How does a small protein hold a surface where greasy rings and charges lie side by side? The target, a DinB-like domain-containing protein from a Planctomycetota bacterium, presents the aromatics F58, W64, W67 and W113 among the charged R39, D65, E68 and K111. A partner has to cover nonpolar surface without stranding polar groups. Every structure and binding outcome here comes from computation, with nothing measured.

Target sequence: MFTKAAFIKSLKTEAKIIKHLATQVPAGQLDYKPTPAQRSTIDLLRYLTTGGITSAIFATTGTWDHWEKLDAEAKKVDLATFAKAMDRQTKAIEKLLAKETDKTLQKKMIKTWGGEKVTLGEGLIVMVLNQFVAYRTQLFLYAKASGASHIGTSDLWRGKAAKPKKAAASG

Starting binder, a helical miniprotein of 83 residues: MTQSEAMNLLWNLSQNSPHKKTFRRLDFLLFLMIKDAASPEDEADLKRVVNSPEVKADPEAMEALRVIGDKVFGDPDFLEKLQ

The predicted pose of the binder on its target:
């Protein structure tokens, strides 16, 4: 069954991969946009530092409380502070969920941002975890398209550079 | 009005207004914009919904839209451009 522990583990895994992908953004490419209508790489990174906790607050409380404060903090984030901001968000989500149990995840009914009634566990998947998965992939493509042609499956799924293979696999 | 107050106001309208179907659509389209997932068709639909009689007749909803444009999207002319 989907548990709070499984959600937190998945969230931390996503954050780990996202932090790695941020290190792969080519120098001087923070203003890259794949189209004029989409946010830049730096704006995507900044949104990643608050999008999770903002959605988790909505899932648990039905309100957008604290958004203005969180957004102001996100606007100060740069590459040097990104990893700390991601860790701070992960800890804040963990603290927010401290009073929730596996039973409340399975039985507490909430509304999604589209108004659909779901369990809290479903809401955390749809509104929090899935956005990290989606933006992880977006960040990967942003980095790759703007010059990090070397990144691939290991970077996207494991959060680390692929190991070079040696002839004869002597290792 | 803060970003949080603006979003809470629009959320409350989407749940409790006599026009909640319209305000639910408005909220959904704004969320597609926030998620950077709006298509050109979604943007056109947002313009249509913002200009609907029930939305334009609600001064608090219009102020909330202005605040979201200014504070969330970084565009103080956001609402004007939609009208």
């Amino acid at each position: 069954m989907f548990t709070k522990a499984a959600f937190i583990k998945s969230l931390k895994t996503e954050a780990k991969i996202i932090k790695h992908l941020a290190t792969q953004v080519p120098a001087g490419q923070l203003d890259y946009k794949p189209t004029p209508a989409q946010r830049s790489t730096i704006d995507l990174l900044r949104y990643l530092t608050t999008g999770g906790i903002t959605s988790a607050i909505f899932a648990t409380t039905g309100t957008w409380d604290h958004w203005e404060k969180l957004d102001a903090e996100a606007k100060k984030v740069d590459l040097a502070t990104f990893a700390k901001a991601m860790d701070r968000q992960t800890k804040a989500i963990e603290k927010l969920l401290a009073k929730e149990t596996d039973k409340t995840l399975q039985k507490k009914m909430i509304k999604t941002w589209g108004g659909e009634k779901v369990t809290l566990g479903e809401g955390l998947i749809v509104m929090v975890l899935n956005q990290f998965v989606a933006y992880r992939t977006q960040l990967f493509l942003y980095a790759k398209a703007s010059g990090a042609s070397h990144i691939g499956t290991s970077d996207l799924w494991r959060g680390k550079a692929a190991k070079p293979k040696k002839a004869a696999a002597s290792g | 009005m803060t970003q949080s107050e603006a979003m809470n106001l629009l959320w409350n309208l989407s749940q409790n207004s006599p026009h909640k179907k319209t305000f639910r659509r408005l909220d959904f389209l704004l969320f597609l914009m926030i998620k950077d997932a709006a298509s050109p068709e979604d943007e056109a639909d947002l313009k249509r919904v913002v200009n609907s009689p029930e939305v334009k007749a609600d001064p608090e909803a219009m102020e909330a839209l202005r605040v979201i444009g200014d504070k969330v999207f970084g565009d103080p002319d956001f609402l004007e451009k939609l009208q």

All mutations are in the binder. Each mutant is made from, and compared with, the best design so far, called the reference.

True or false: the K35E, D36Q mutant is predicted to bind less tightly than the reference.

Result: True. K35, in binder helix 2, hydrogen-bonds to target Y47 and packs against Y135, while the loop residue D36 lies against target Q38 and R39. The mutant has no reliable placement. Putting an acid at 35 and removing one at 36 may upset this polar patch, but the two effects cannot be separated.

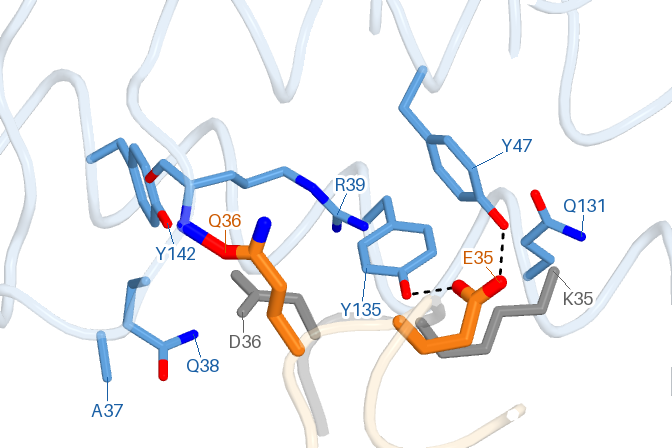
K35E and D36Q near target Q38, R39, Y47 and Y135, with old side chains gray, new ones orange and target residues blue. Only one of the repeated predictions is pictured each time, with dashes for its possible hydrogen bonds; the description keeps to bonds found in a majority of the models.

In which direction do Q3N and K35H push predicted binding?

Result: Sharply downward. Q3, in binder helix 1, packs on target E68 and hydrogen-bonds to D71. Asparagine has less reach, and histidine puts a rigid ring beside target Y47. Either might interfere, but the model settles on no arrangement that would show how.

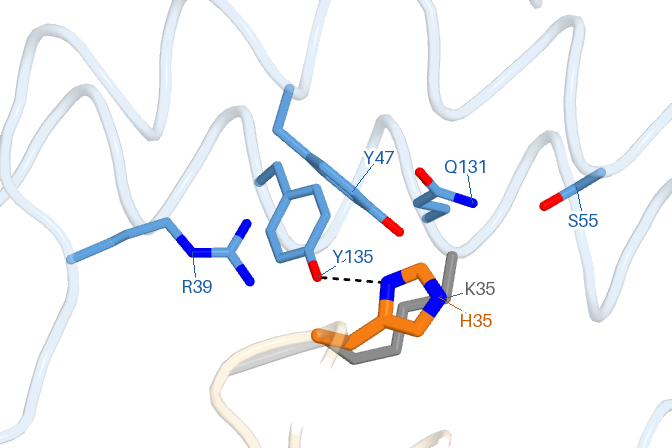
K35H near target Y47 and Y135.

Where does N8T stand against the reference in predicted binding?

Result: Far behind. The binder's N8, in helix 1, hydrogen-bonds to target D65 and the backbone of W64. Threonine is also polar, yet the mutant docks uncertainly. A short, branched side chain probably cannot reproduce the amide's bonding geometry.

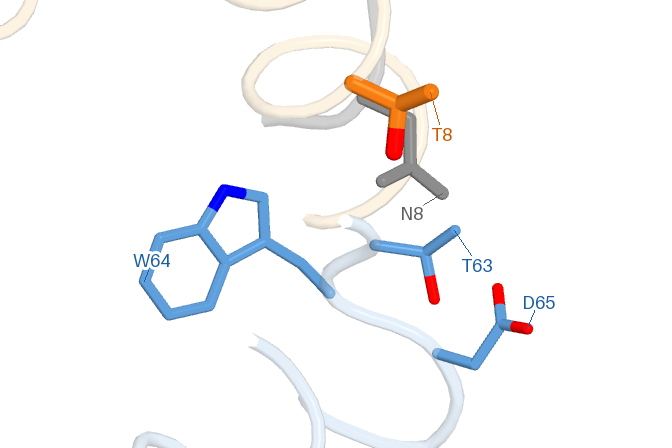
N8T beside target T63, W64 and D65.

True or false: M7H with D36R weakens predicted binding.

Result: True, and by a lot. Binder M7 packs against target W64 and W67, and D36 meets target R39. No dependable complex emerges. Both a more polar group against the tryptophans and a positive charge beside an arginine are plausible causes.

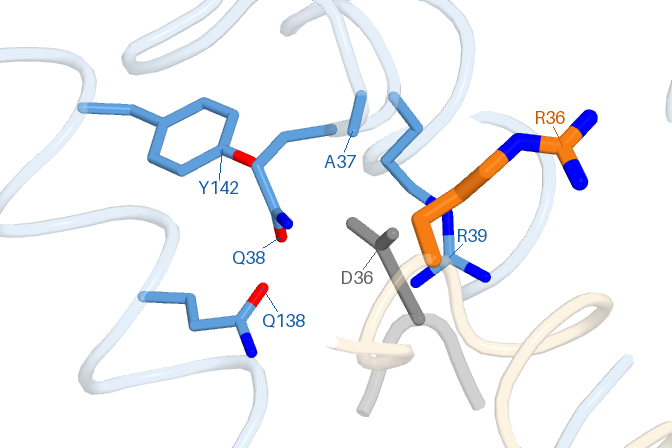
D36R near target Q38 and R39.

Which way do Q3N and S4A move predicted binding?

Result: Steeply down. Binder S4, in helix 1, hydrogen-bonds to the target backbone at W64, W67 and E68. Alanine lacks the hydroxyl for this, which may explain why the docking becomes unreliable, although Q3N could also contribute.

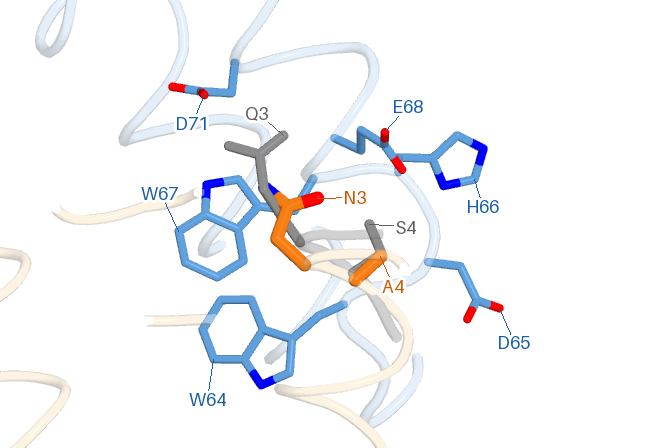
S4A and Q3N near target W64, W67, E68 and D71.

How does Q15Y compare with the reference in predicted binding?

Result: It trails badly. The binder's Q15, in helix 1, hydrogen-bonds to target K111, and with tyrosine there the model finds no convincing fit. A bulky ring may be a poor substitute for a flexible amide.

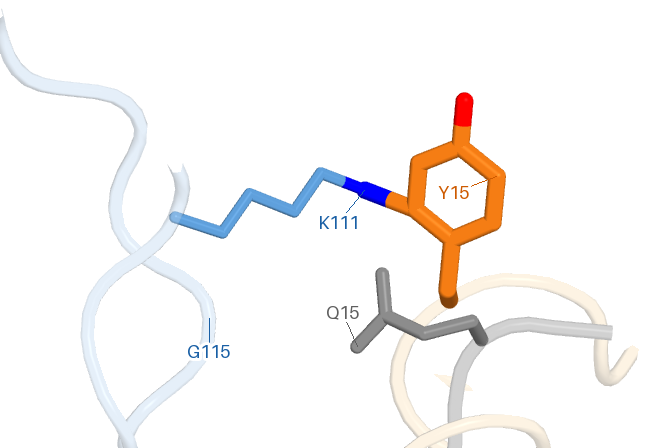
Q15Y near target K111 and G115.

True or false: K35G is expected to bind less tightly than the reference.

Result: False; the two are roughly equal, and the reference stays. Glycine gives up the bond to target Y47 and only grazes R39 and Y135, while binder W11 gains contact with target G115. The lysine side chain thus seems dispensable, so its loss alone is unlikely to explain the earlier mutants at 35.

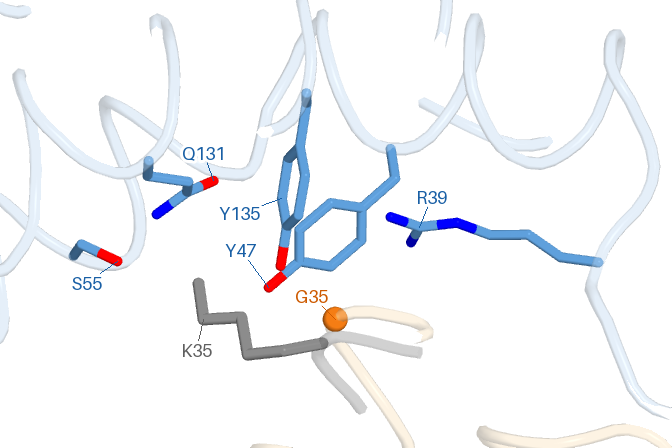
K35G near target R39, Y47 and Y135.

In which direction do T2R and Q3A push predicted binding?

Result: Upward, and this mutant becomes the reference. R2, in the binder's opening loop, packs on target E68 as threonine did. A3 gives up the bond to target D71, but packs on W67 and bonds to E68 through its own backbone. Binder S4 trades its bonds to the target backbone for one from its own backbone to E68, and binder V72 and W11 gain target W67 and G115, respectively. A smaller residue at 3 may let the helix settle differently, though neither mutation is tested alone.

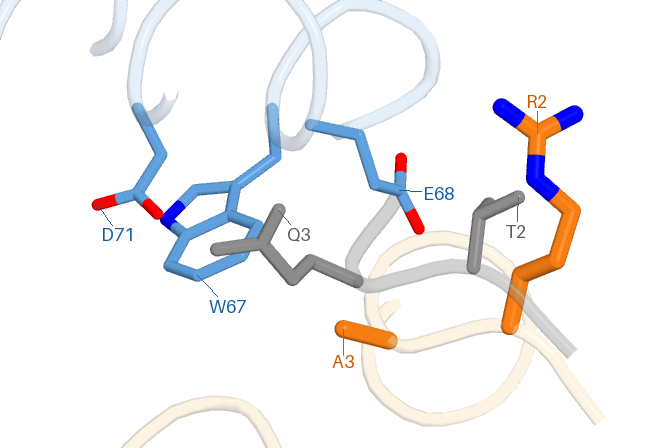
Q3A and T2R near target W67, E68 and D71.

Where does V72F stand in predicted binding?

Result: Behind the reference. V72, in binder helix 5, packs on target W67. Phenylalanine offers more nonpolar surface, but the mutant's placement is uncertain. Perhaps the ring is hard to accommodate among its present neighbours.

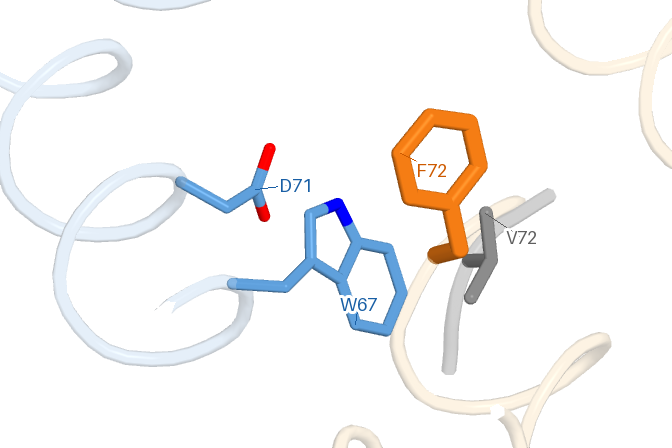
V72F near target W67 and D71.

True or false: F31Y with V72T lowers predicted binding.

Result: True, substantially. Binder F31, in helix 2, rests on target W113, and V72 on target W67. Each mutation brings a hydroxyl to a tryptophan contact, where it may lack a bonding partner. The model gives no trustworthy complex to confirm this.

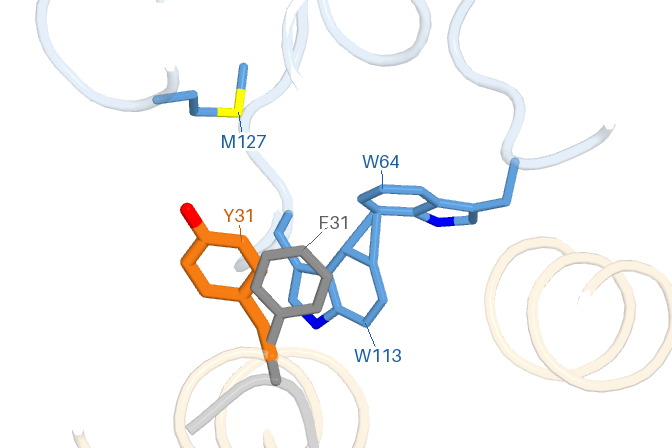
F31Y near target W64 and W113.

Which way do A3T and N8E shift predicted binding?

Result: Far downward, with no clear binding mode. Binder A3 sits against target W67, and N8 bonds to target D65 and the W64 backbone. Threonine could crowd the first spot, and glutamate could repel D65 at the second.

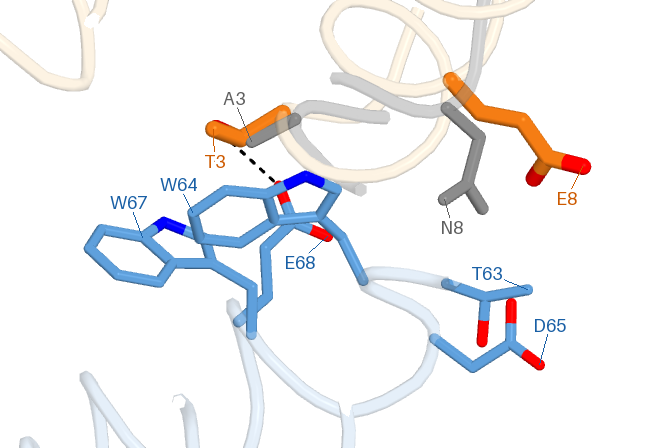
A3T and N8E near target W64, D65, W67 and E68.

How does the N8F, R24W, F31M, D36N mutant compare in predicted binding?

Result: It falls far behind and cannot be placed with confidence. Beforehand, binder R24 only brushes target G114, and F31 packs on W113. Phenylalanine cannot make N8's hydrogen bonds, and asparagine cannot keep the salt bridge that D36 forms with target R39 in this reference. These are likely costs, but no single mutation can be blamed.

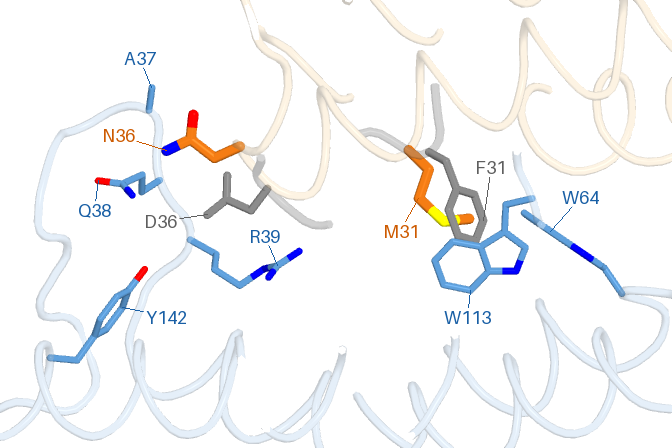
D36N and F31M near target Q38, R39, W64 and W113.

True or false: F31M alone is predicted to bind less tightly than the reference.

Result: False; it binds more tightly in the model and is carried forward. Where F31 packs on target W113, M31 reaches both W113 and W64. A flexible, unbranched nonpolar chain apparently fits these rings better. The previous mutant's loss therefore probably lies with its other changes.

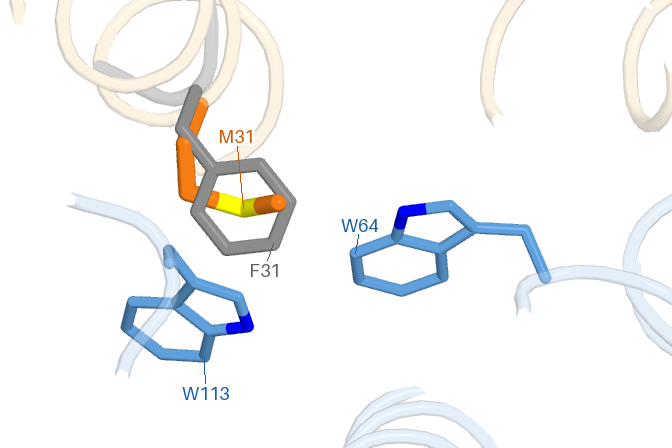
F31M beside target W64 and W113.

In which direction do N8I, W11E, R24Q and F28P push predicted binding?

Result: Strongly downward, leaving no credible docking. Binder W11 packs on target F58, K111 and W113, and F28 on G114, while R24 sits near the like-charged K111. Relieving that repulsion might help, but the mutant also loses N8's amide, swaps a large ring for an acid and puts proline into helix 2.

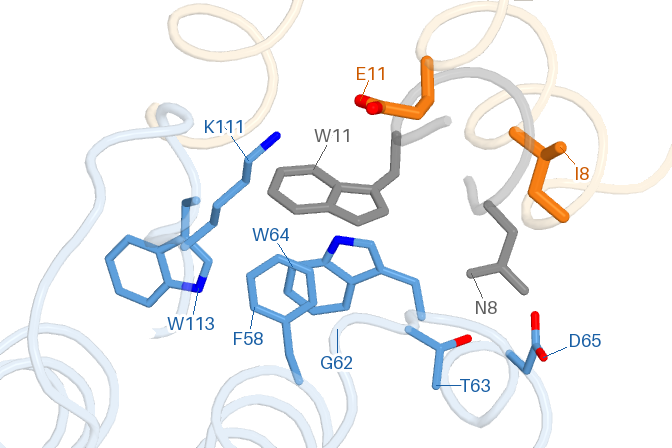
W11E and N8I near target F58, W64, D65, K111 and W113.

Where does N8V with Q15D stand in predicted binding?

Result: Far behind the reference. Binder V8 packs on target T63 but loses the bonds to D65 and the W64 backbone. D15 replaces a hydrogen bond to target K111 with a salt bridge. Further off, binder K35 and D36 lose bonds to target R39 and Q38, respectively. The new charge pair evidently does not cover the losses, and N8's bonds are a likely part of the cost, as with N8T.

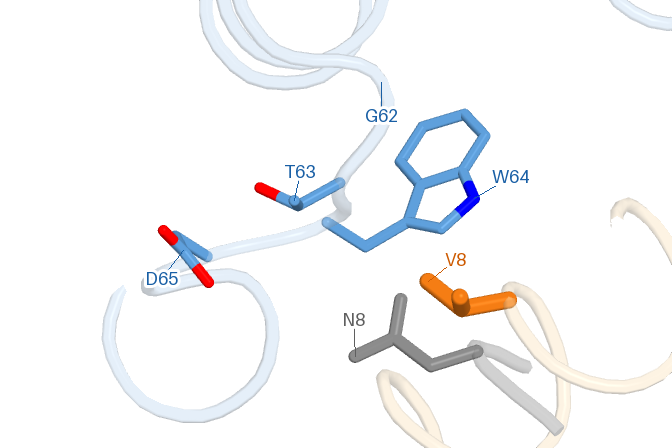
N8V near target T63, W64 and D65.

True or false: A3D, M31I, K35L and K71N together reduce predicted binding.

Result: True, greatly, and the binder's position becomes uncertain. A3D brings an acid near target E68, and M31I puts a branched chain against W64 and W113. Binder K35 bonds to target Y47, though glycine is tolerated there, and K71 hardly reaches W67. The first two mutations look the likelier culprits, but none is isolated.

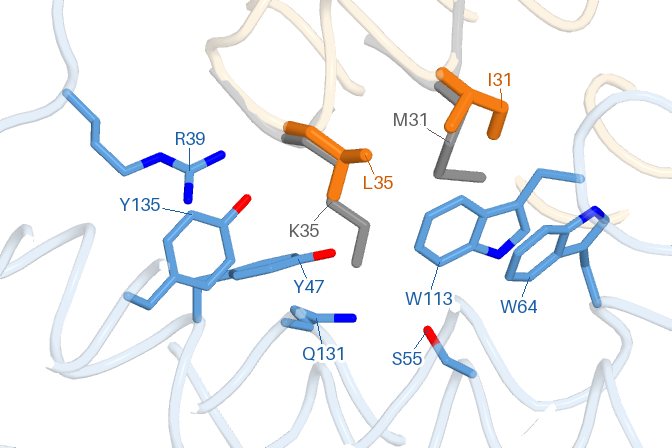
K35L and M31I near target Y47, W64, W113 and Y135.

Which way do R2T and F28Y move predicted binding?

Result: Sharply upward, giving a new reference. Binder T2 packs on target E68, which R2 has come to touch only lightly. Y28 makes no consistent target contact, whereas F28 packs on G114. Binder A3 gains E68, and S4 recovers its bonds to the W64 and W67 backbone while losing contacts with D65 and E68. These shifts do not readily explain so large a gain.

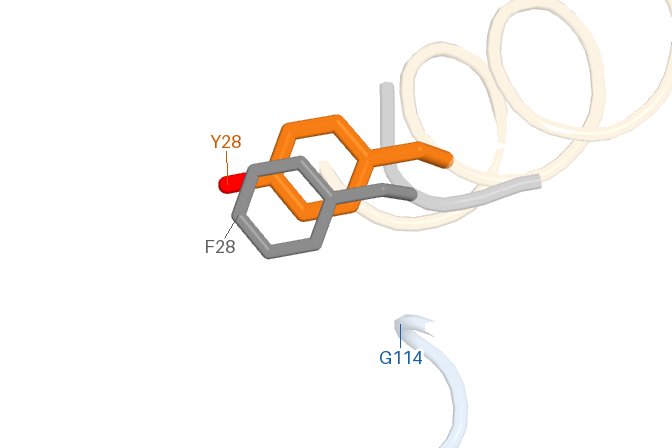
F28Y near target G114.

How does the T2R, R24L, D27F, V72F mutant compare in predicted binding?

Result: It is ahead and becomes the reference. Binder R2 adds a salt bridge to target E68. In helix 2, L24 packs on target G114 and G115, where arginine has no lasting contact, and F27 covers F58, W64 and W113, where aspartate only skims W113. F72 reaches target W64 as well as W67. Binder S4 again trades its bonds to the target backbone for bonds to E68. Broader nonpolar coverage plausibly drives the gain, but the credit is shared. V72F loses on its own earlier, so it may depend on its neighbours or simply be outweighed here.

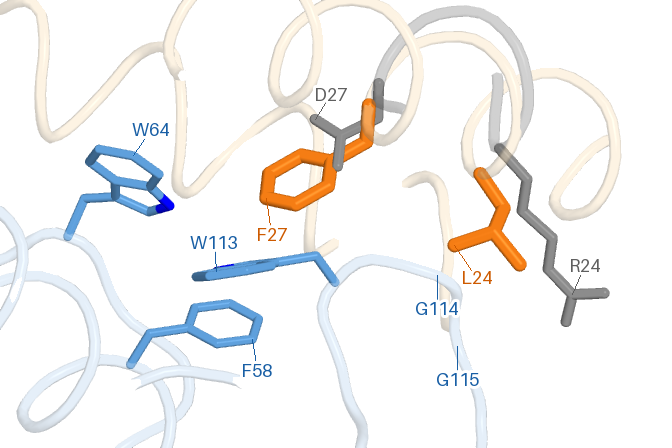
D27F and R24L near target F58, W64, W113, G114 and G115.

This last mutant is the best overall, with a confidently modelled interface and predicted binding far better than the start. It carries T2R, Q3A, R24L, D27F, F28Y, F31M and V72F.

Final binder: MRASEAMNLLWNLSQNSPHKKTFLRLFYLLMLMIKDAASPEDEADLKRVVNSPEVKADPEAMEALRVIGDKFFGDPDFLEKLQ

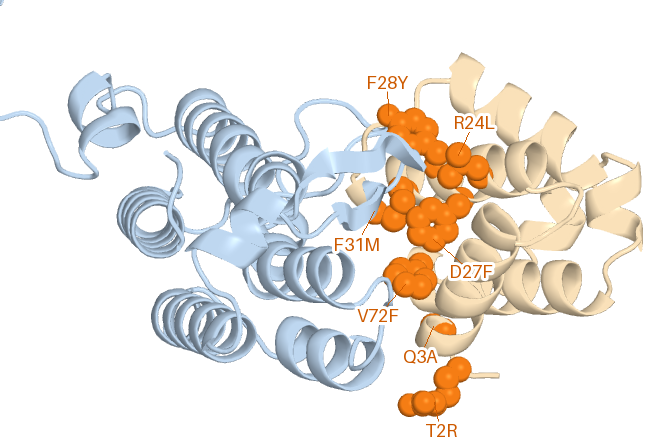
The final complex, with the target pale blue, the binder pale orange and side chains that differ from the start as orange spheres.

What, then, does this target want? The predictions favor nonpolar cover for its F58, W64, W67 and W113: rings at binder positions 11, 27 and, in the final setting, 72, with methionine at 7 and 31 and a small alanine at 3. Binder L24 and Y28 extend that cover over the target's W113 to G115 stretch. Of the retained mutations, only F31M shows its benefit alone.

Around this core, the predictions favor specific polar partners. Amides at binder 8 and 15 serve target D65, the W64 backbone and K111, and a single substitution at either is costly. Binder S4 and D36 meet target E68 and R39, respectively, though they are only ever changed alongside other residues. Position 2 works with threonine or arginine depending on context, and the side chain at 35 seems optional. The predictions argue against replacing N8 or Q15, and more tentatively against polar groups on the tryptophan faces, like charges near target R39, D65 or E68, and proline in helix 2.